Designing a minibinder against a TOR-like kinase

The target sequence comes from serine/threonine-protein kinase TOR-like isoform X1 of Quercus lobata: MQRRKCKLLDCLIRKCERLILPYIVPIHKALVARLLEGTGVNVNNCIIRGVLVTVGDLTRVGGYLTRQYIPEHMPLIVEALLDGAAITKREVAVVTLGQVVQSTGHVTLFLRYVIIP

The starting design is an 88-residue minibinder: PSPFEKLLTIVATAAASGSPAGIFIFHPLINPLIARLLEPDEESEEEEDAKDTRQMERLVNEHPEAFADDPELLEELREAIAEAKRRQ

Modelled complex:
């Protein structure tokens, strides 16, 4: 079951852009919490996909301001990227990773988390 | 779309406009809308819809000034709330 709250939050981020910046911290914390819930014992790929899309858009809008949150969500993005049984989740994770690298300028984070485990 | 989705879309569009009128709509409504979106999920879609309807009703009643420049929009939202409540 897809979570429409993630879709609505993503819409708000995409349309509000700079006006959403004061809310980056609470939004980021909620997204990480939802990723952790989705990756537990009962994996929920529907939730994980929606949350990853939203993380990517938040990073794109927040740019350099989001660099301090990368350690919290990057391992979860990489875990989703490496899940061989969930093709759609992996595809979203690739897009989200690209947005994080592009928006924060942290190419070495890509190398650190993906190529050099 | 639900009345809550309509309100959220209005607020997002107001923010995208960048106009003083848009900021007037955005400012009082953005905090509670974000807070609702960040809440944990309820057990069912019916419970989510009921909570969204109650939250939208609260926001519309507490902040009629956000719609001062467009009273027809306020009436449309109130009608959507009433319809949603009849279906629940």
């Amino acid at each position: 079951m897809q979570r429409r709250k993630c879709k609505l939050l993503d819409c708000l981020i995409r349309k509000c852009e700079r006006l959403i910046l004061p809310y980056i911290v609470p939004i980021h914390k909620a997204l990480v919490a939802r990723l952790l819930e989705g990756t537990g014992v009962n994996v929920n790929n529907c939730i994980i996909r929606g949350v990853l899309v939203t993380v990517g858009d938040l990073t794109r809008v927040g740019g350099y301001l989001t660099r301090q949150y990368i350690p919290e969500h990057m391992p979860l993005i990489v875990e989703a990227l490496l899940d061989g049984a969930a093709i759609t989740k992996r595809e979203v994770a690739v897009v989200t990773l690209g947005q994080v690298v592009q928006s924060t300028g942290h190419v070495t984070l890509f190398l650190r988390y993906v190529i050099i485990p | 779309p639900s009345p809550f989705e309509k309100l959220l879309t209005i607020v997002a569009t107001a923010a995208a406009s960048g106009s003083p009128a848009g900021i007037f709509i955005f400012h009082p409504l953005i905090n509670p809308l974000i807070a609702r979106l960040l809440e944990p999920d309820e057990e069912s879609e019916e419970e989510e819809d009921a909570k969204d309807t109650r939250q939208m009703e609260r926001l519309v009643n507490e902040h009629p000034e956000a719609f001062a420049d467009d009273p027809e929009l306020l009436e449309e939202l109130r009608e959507a709330i009433a319809e949603a409540k009849r279906r629940q």

The site is mostly helical. Target Leu8, Leu9, Leu12, Cys16, Leu19 and Tyr23 form a largely hydrophobic surface, which the binder's first two helices cover. Beside it, target Arg4, Lys5 and Arg34 meet acidic residues from the binder's third helix and the preceding loop.

Every structure and binding outcome here is computed rather than measured. Each mutant is built on and compared with the baseline, the best design so far.

If Glu48Gln were made, would binding to the target suffer?

Result: No, predicted binding improves. This third-helix residue trades a salt bridge with target Lys5 for packing against target Met1. Two contacts disappear elsewhere, so the contacts do not readily explain the gain. Gln48 joins the baseline.

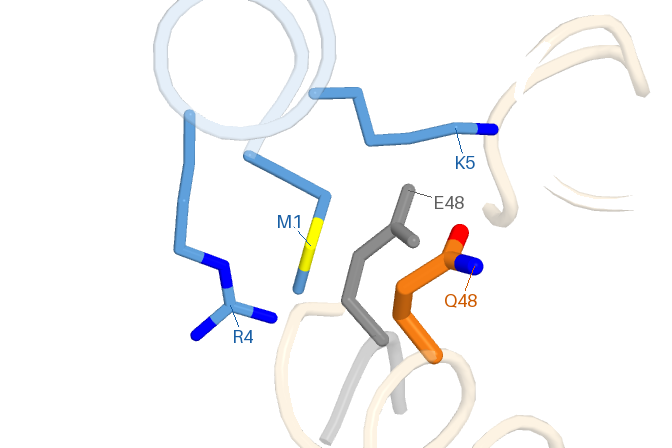
Glu48Gln, with the old side chain gray, the new one orange, and target Met1, Arg4 and Lys5 blue. Each close-up shows one of several predicted models, with close polar atoms joined by dashes; only those that persist from model to model count as bonds in the text.

True or false: would Asn31Pro/Gln48Asp cost the binder some binding?

Result: True, much of the predicted binding is lost. In the second helix, Pro31 still touches target Tyr23 but lacks asparagine's hydrogen bond to it. Binder Asp48 leaves target Met1 for a salt bridge with target Lys5. Proline may distort the helix, though neither mutation is tested alone. Both are dropped.

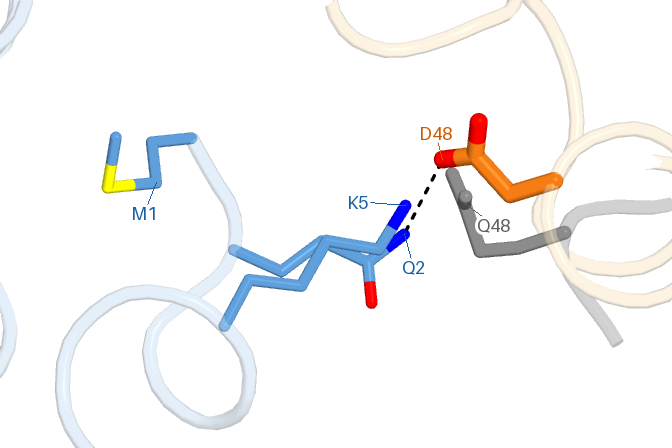
Gln48Asp beside target Met1, Gln2 and Lys5.

Is the effect of Thr9Asn/Glu45Asp on affinity enhancing, neutral or detrimental?

Result: Enhancing, by prediction. In the first helix, Thr9 has no stable target contact, whereas Asn9 grazes target Leu8 and Cys11. In the third, Glu45 brushes target Met1 and Arg4, and the shorter Asp45 only Met1. Binder Leu8 regains contact with target Leu12. Neither mutation can claim the credit alone, and both are kept.

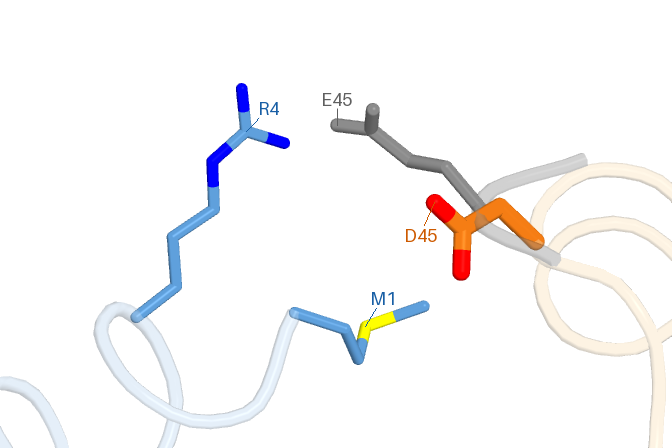
Glu45Asp beside target Met1 and Arg4.

Can you tell whether Leu37Arg damages the interface?

Result: Yes, predicted binding suffers badly. Leu37, in the second helix, lies against target Lys5, Leu8 and Leu9 and makes a backbone hydrogen bond with target Arg34. With arginine, the binder cannot be placed reliably, perhaps because a positive charge suits neither the leucines nor the basic neighbours. Leu37 stays.

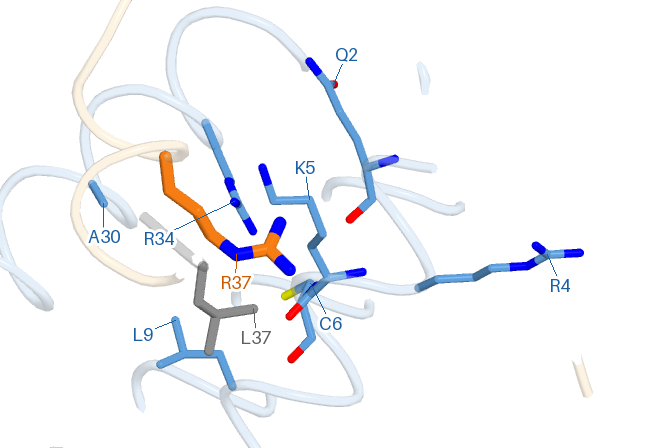
Leu37Arg overlaid on the baseline pose, near target Lys5, Cys6, Leu9 and Arg34.

How would you characterise the binding outcome of Ile30Asn?

Result: Greatly impaired binding is predicted. Ile30, in the second helix, rests against target Leu12 and Tyr23, and the mutant's position on the target is uncertain. A polar amide probably substitutes poorly in this hydrophobic contact. The baseline stands.

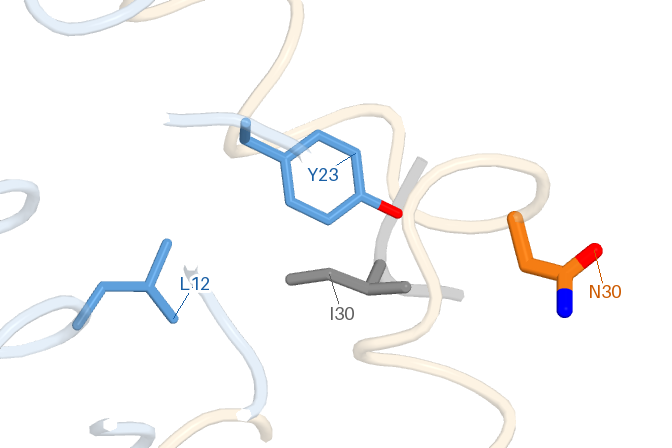
Ile30Asn overlaid on the baseline pose, near target Leu12 and Tyr23.

Would the Thr53Ile mutant outcompete the baseline for the target?

Result: Yes, it is predicted to. Neither residue at this third-helix position holds a target contact, so the effect seems indirect. The binder shifts: its Ser2 and Glu5 gain a hydrogen bond and a salt bridge, respectively, to target Arg4, and its Ile23 reaches target Leu19. Binder Ala12, Ala15 and Ala16 give up some packing. Ile53 is carried forward.

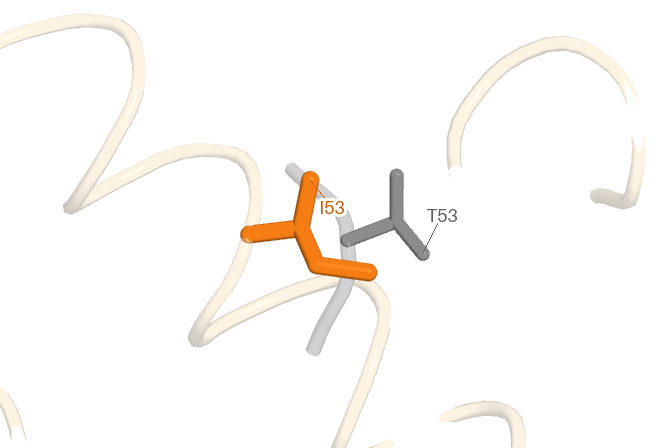
Thr53Ile, with the previous binder overlaid on the new pose.

If Leu8Phe/Asn31His were made, would binding suffer?

Result: No, predicted binding holds about steady. In the first helix, Phe8 keeps leucine's contacts with target Leu8 and Leu12 and adds target Cys11. Binder His31 packs against and hydrogen-bonds to target Tyr23, which Asn31 now only grazes. Losses at binder Ser2, Phe4 and Glu5 may offset these gains. Neither mutation is kept.

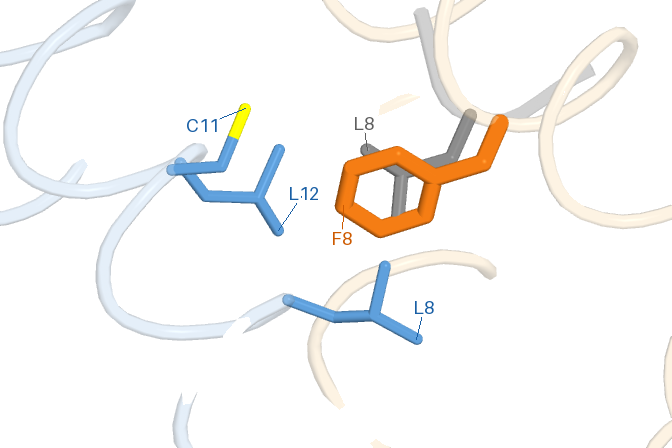
Leu8Phe beside target Leu8, Cys11 and Leu12.

True or false: would Ala15Asp weaken binding?

Result: True, and the predicted loss is large. Ala15, in the first helix, lightly touches target Cys16 and Leu19. The mutant has no dependable bound arrangement, which suggests that a larger, charged group fits poorly beside these nonpolar residues. Ala15 stays.

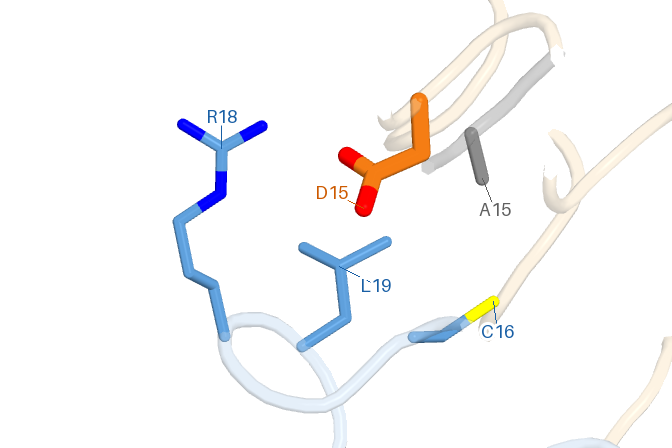
Ala15Asp beside target Cys16, Arg18 and Leu19.

Would you classify His27Phe as enhancing, neutral or detrimental?

Result: Strongly detrimental to predicted affinity. Either ring at this second-helix position packs against target Tyr23, but only histidine hydrogen-bonds to it. Losing that bond is the likely cost, and His27 stays.

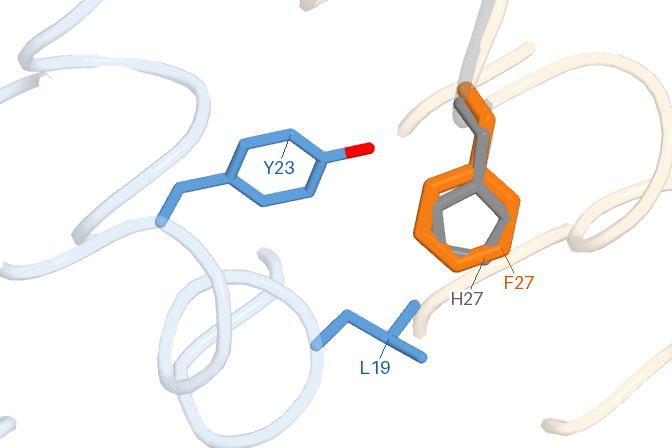
His27Phe beside target Leu19 and Tyr23.

Can you tell whether Leu37Phe harms the interface?

Result: Yes, modelled binding falls sharply. Phenylalanine keeps leucine's contacts with target Cys6 and Arg34 but trades target Lys5 for Ala30 and Leu31, while still touching target Leu9. Binder Phe4, Phe26 and Gln48 lose packing, so the bulkier ring may disturb the wider fit. The baseline stands.

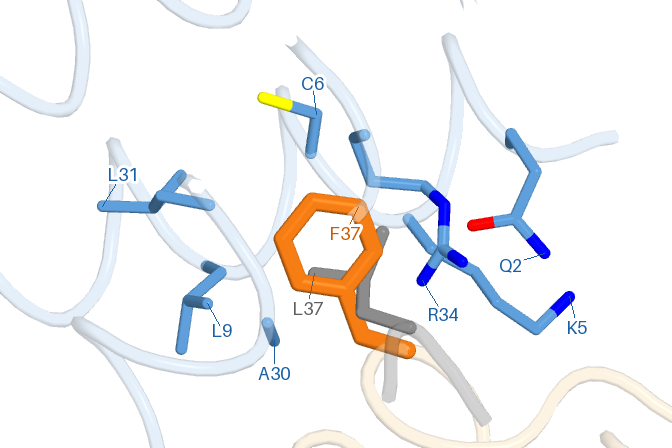
Leu37Phe among target Lys5, Cys6, Leu9, Ala30, Leu31 and Arg34.

What is the binding outcome of Phe26Tyr/Ile30Phe?

Result: Severely impaired binding is predicted. In the baseline's second helix, Phe26 covers target Leu12, Cys16 and Leu19, and Ile30 covers target Leu9, Leu12 and Tyr23. The mutant cannot be positioned with confidence. The added hydroxyl, the added bulk or both could be responsible, and both mutations are dropped.

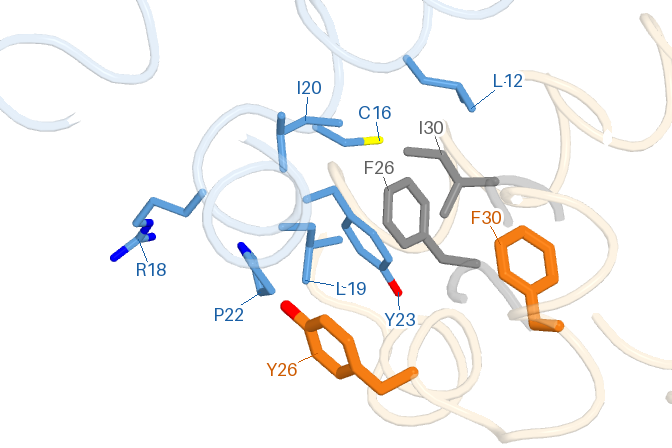
Phe26Tyr/Ile30Phe overlaid on the baseline pose, near target Leu12, Cys16, Leu19 and Tyr23.

Would the Phe26Trp mutant outcompete the baseline?

Result: No, it is expected to lose by a wide margin. Tryptophan maintains none of phenylalanine's contacts, and binder Ile30 also loses target Leu9 and Leu12. The double ring is probably too large for this spot. Phe26 stays.

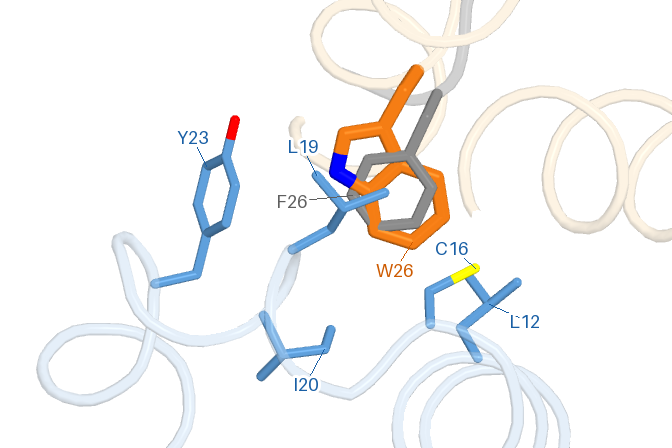
Phe26Trp beside target Leu12, Cys16, Leu19, Ile20 and Tyr23.

If Leu37Glu/Pro40His were made, would binding suffer?

Result: Yes, predicted binding suffers greatly. Binder Glu37 gains a salt bridge with target Arg34 and a hydrogen bond to the backbone of target Cys6, but loses packing against target Lys5 and Leu9. In the binder's loop, Pro40 rests on target Gln2 and Arg34, whereas His40 merely brushes target Lys5. Lost packing may outweigh the new polar bonds, though the two mutations cannot be separated. Neither is kept.

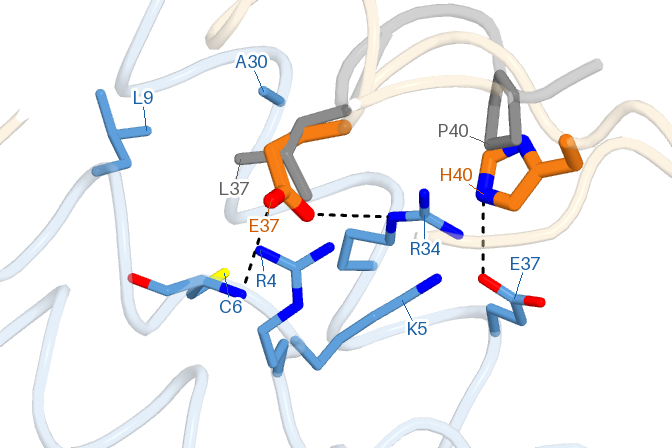
Leu37Glu/Pro40His near target Lys5, Cys6, Leu9 and Arg34.

True or false: would Glu39Gln cost some binding?

Result: True, predicted binding drops steeply. This loop residue exchanges a light touch on target Arg34 for a backbone hydrogen bond with target Lys5. The binder shifts, making new contacts but losing those of its Ser2 and Glu5 with target Arg4 and its Ile23 with target Leu19. The negative charge may help orient the binder near this basic patch. Glu39 stays.

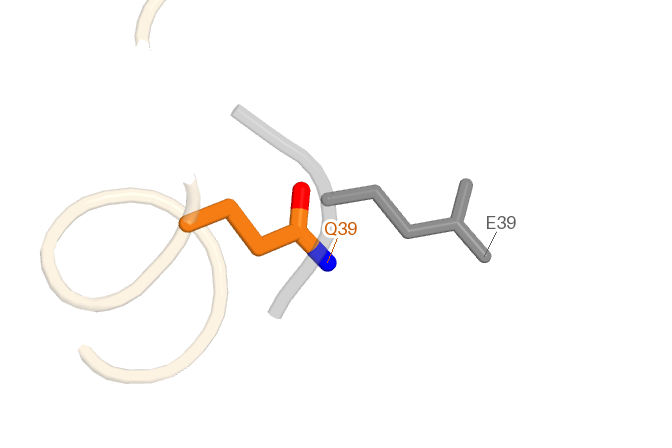
Glu39Gln, with the previous binder overlaid on the new pose.

Is Phe26Leu enhancing, neutral or detrimental?

Result: Highly detrimental to computed affinity. Leucine still reaches target Leu12 and Cys16 but misses target Leu19, which binder Ile23 also loses. Taken with the tryptophan mutant, this suggests that size and shape matter here as well as hydrophobicity. The baseline stands.

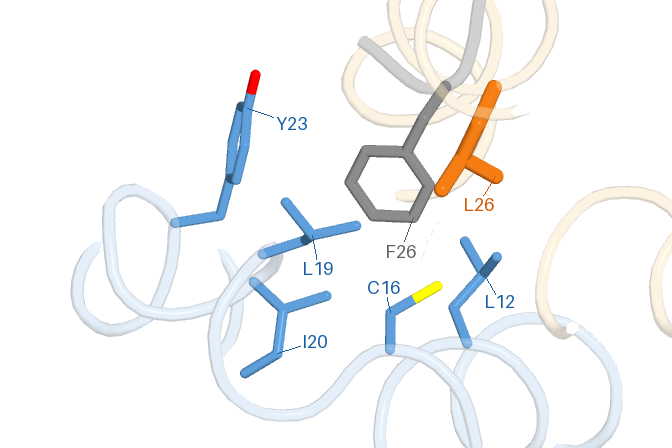
Phe26Leu beside target Leu12, Cys16, Leu19, Ile20 and Tyr23.

Can you tell whether Arg36Glu damages the interface?

Result: Yes, binding is expected to suffer. Arg36, in the second helix, sits near the like-charged target Lys5, so reversing its charge might seem helpful. Yet glutamate packs against that lysine without forming a salt bridge. Binder Leu37 loses target Lys5 and Leu9, and binder Gln48 loses its hydrogen bond to target Lys5, which may explain the decline. Arg36 stays.

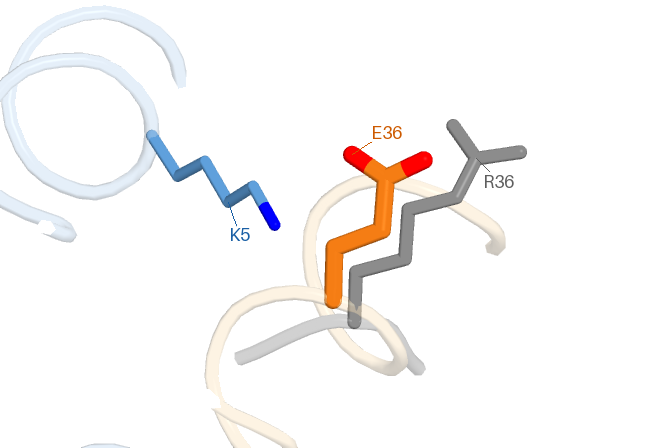
Arg36Glu beside target Lys5.

How would you characterise the outcome of Leu38Gln?

Result: Impaired binding is predicted. Leu38, at the end of the second helix, lies against target Lys29 and Ala30 and makes a backbone hydrogen bond with target Arg34. Glutamine retains only the Ala30 contact, suggesting that a nonpolar side chain seats this end better. Leu38 stays.

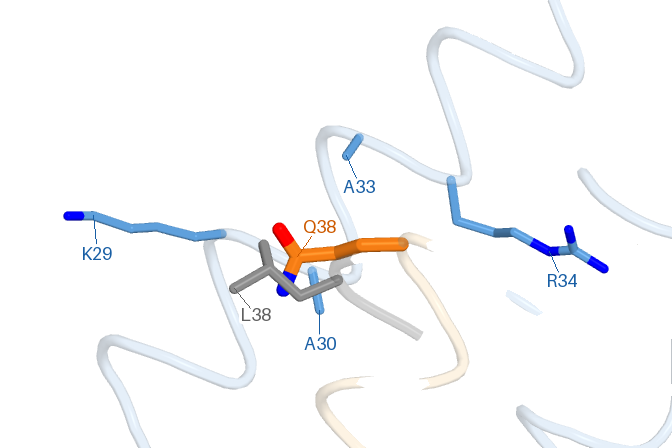
Leu38Gln beside target Lys29, Ala30, Ala33 and Arg34.

The best design overall is Thr9Asn/Glu45Asp/Glu48Gln/Thr53Ile, which has a confidently modelled interface and far better predicted binding than the start: PSPFEKLLNIVATAAASGSPAGIFIFHPLINPLIARLLEPDEESDEEQDAKDIRQMERLVNEHPEAFADDPELLEELREAIAEAKRRQ

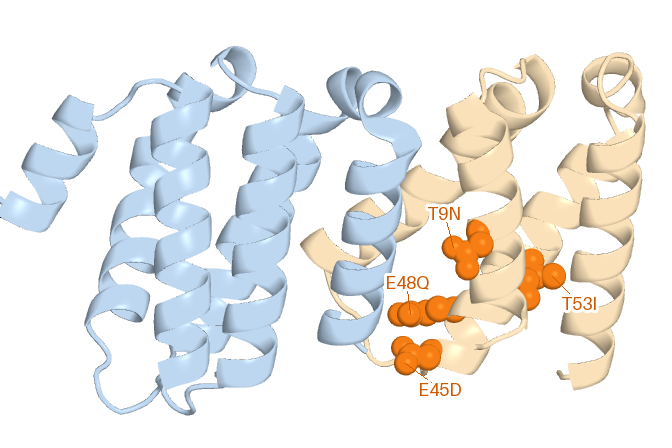
The final complex, with the target pale blue, the binder pale orange and the side chains that differ from the start as orange spheres.

The predictions favor an interface carried by the binder's second helix, with closely fitted hydrophobic side chains. These are phenylalanine at 26 against target Leu12, Cys16 and Leu19, isoleucine at 30 against target Leu9, Leu12 and Tyr23, and leucines at 37 and 38 near target Leu9, Ala30 and Arg34. They also favor histidine at binder position 27 to hydrogen-bond with target Tyr23, a small alanine at 15 and glutamate at 39. The gains come from outside this core: neutral glutamine at 48, isoleucine at 53, and Asn9 together with Asp45.

They disfavor charge at binder positions 15 and 37, polar amides at 30 and 38, a bulky ring at 37, and a larger or smaller side chain at 26. Nor does the target's basic patch reward every acid: the binder is predicted to do better without glutamate at either 36 or 48.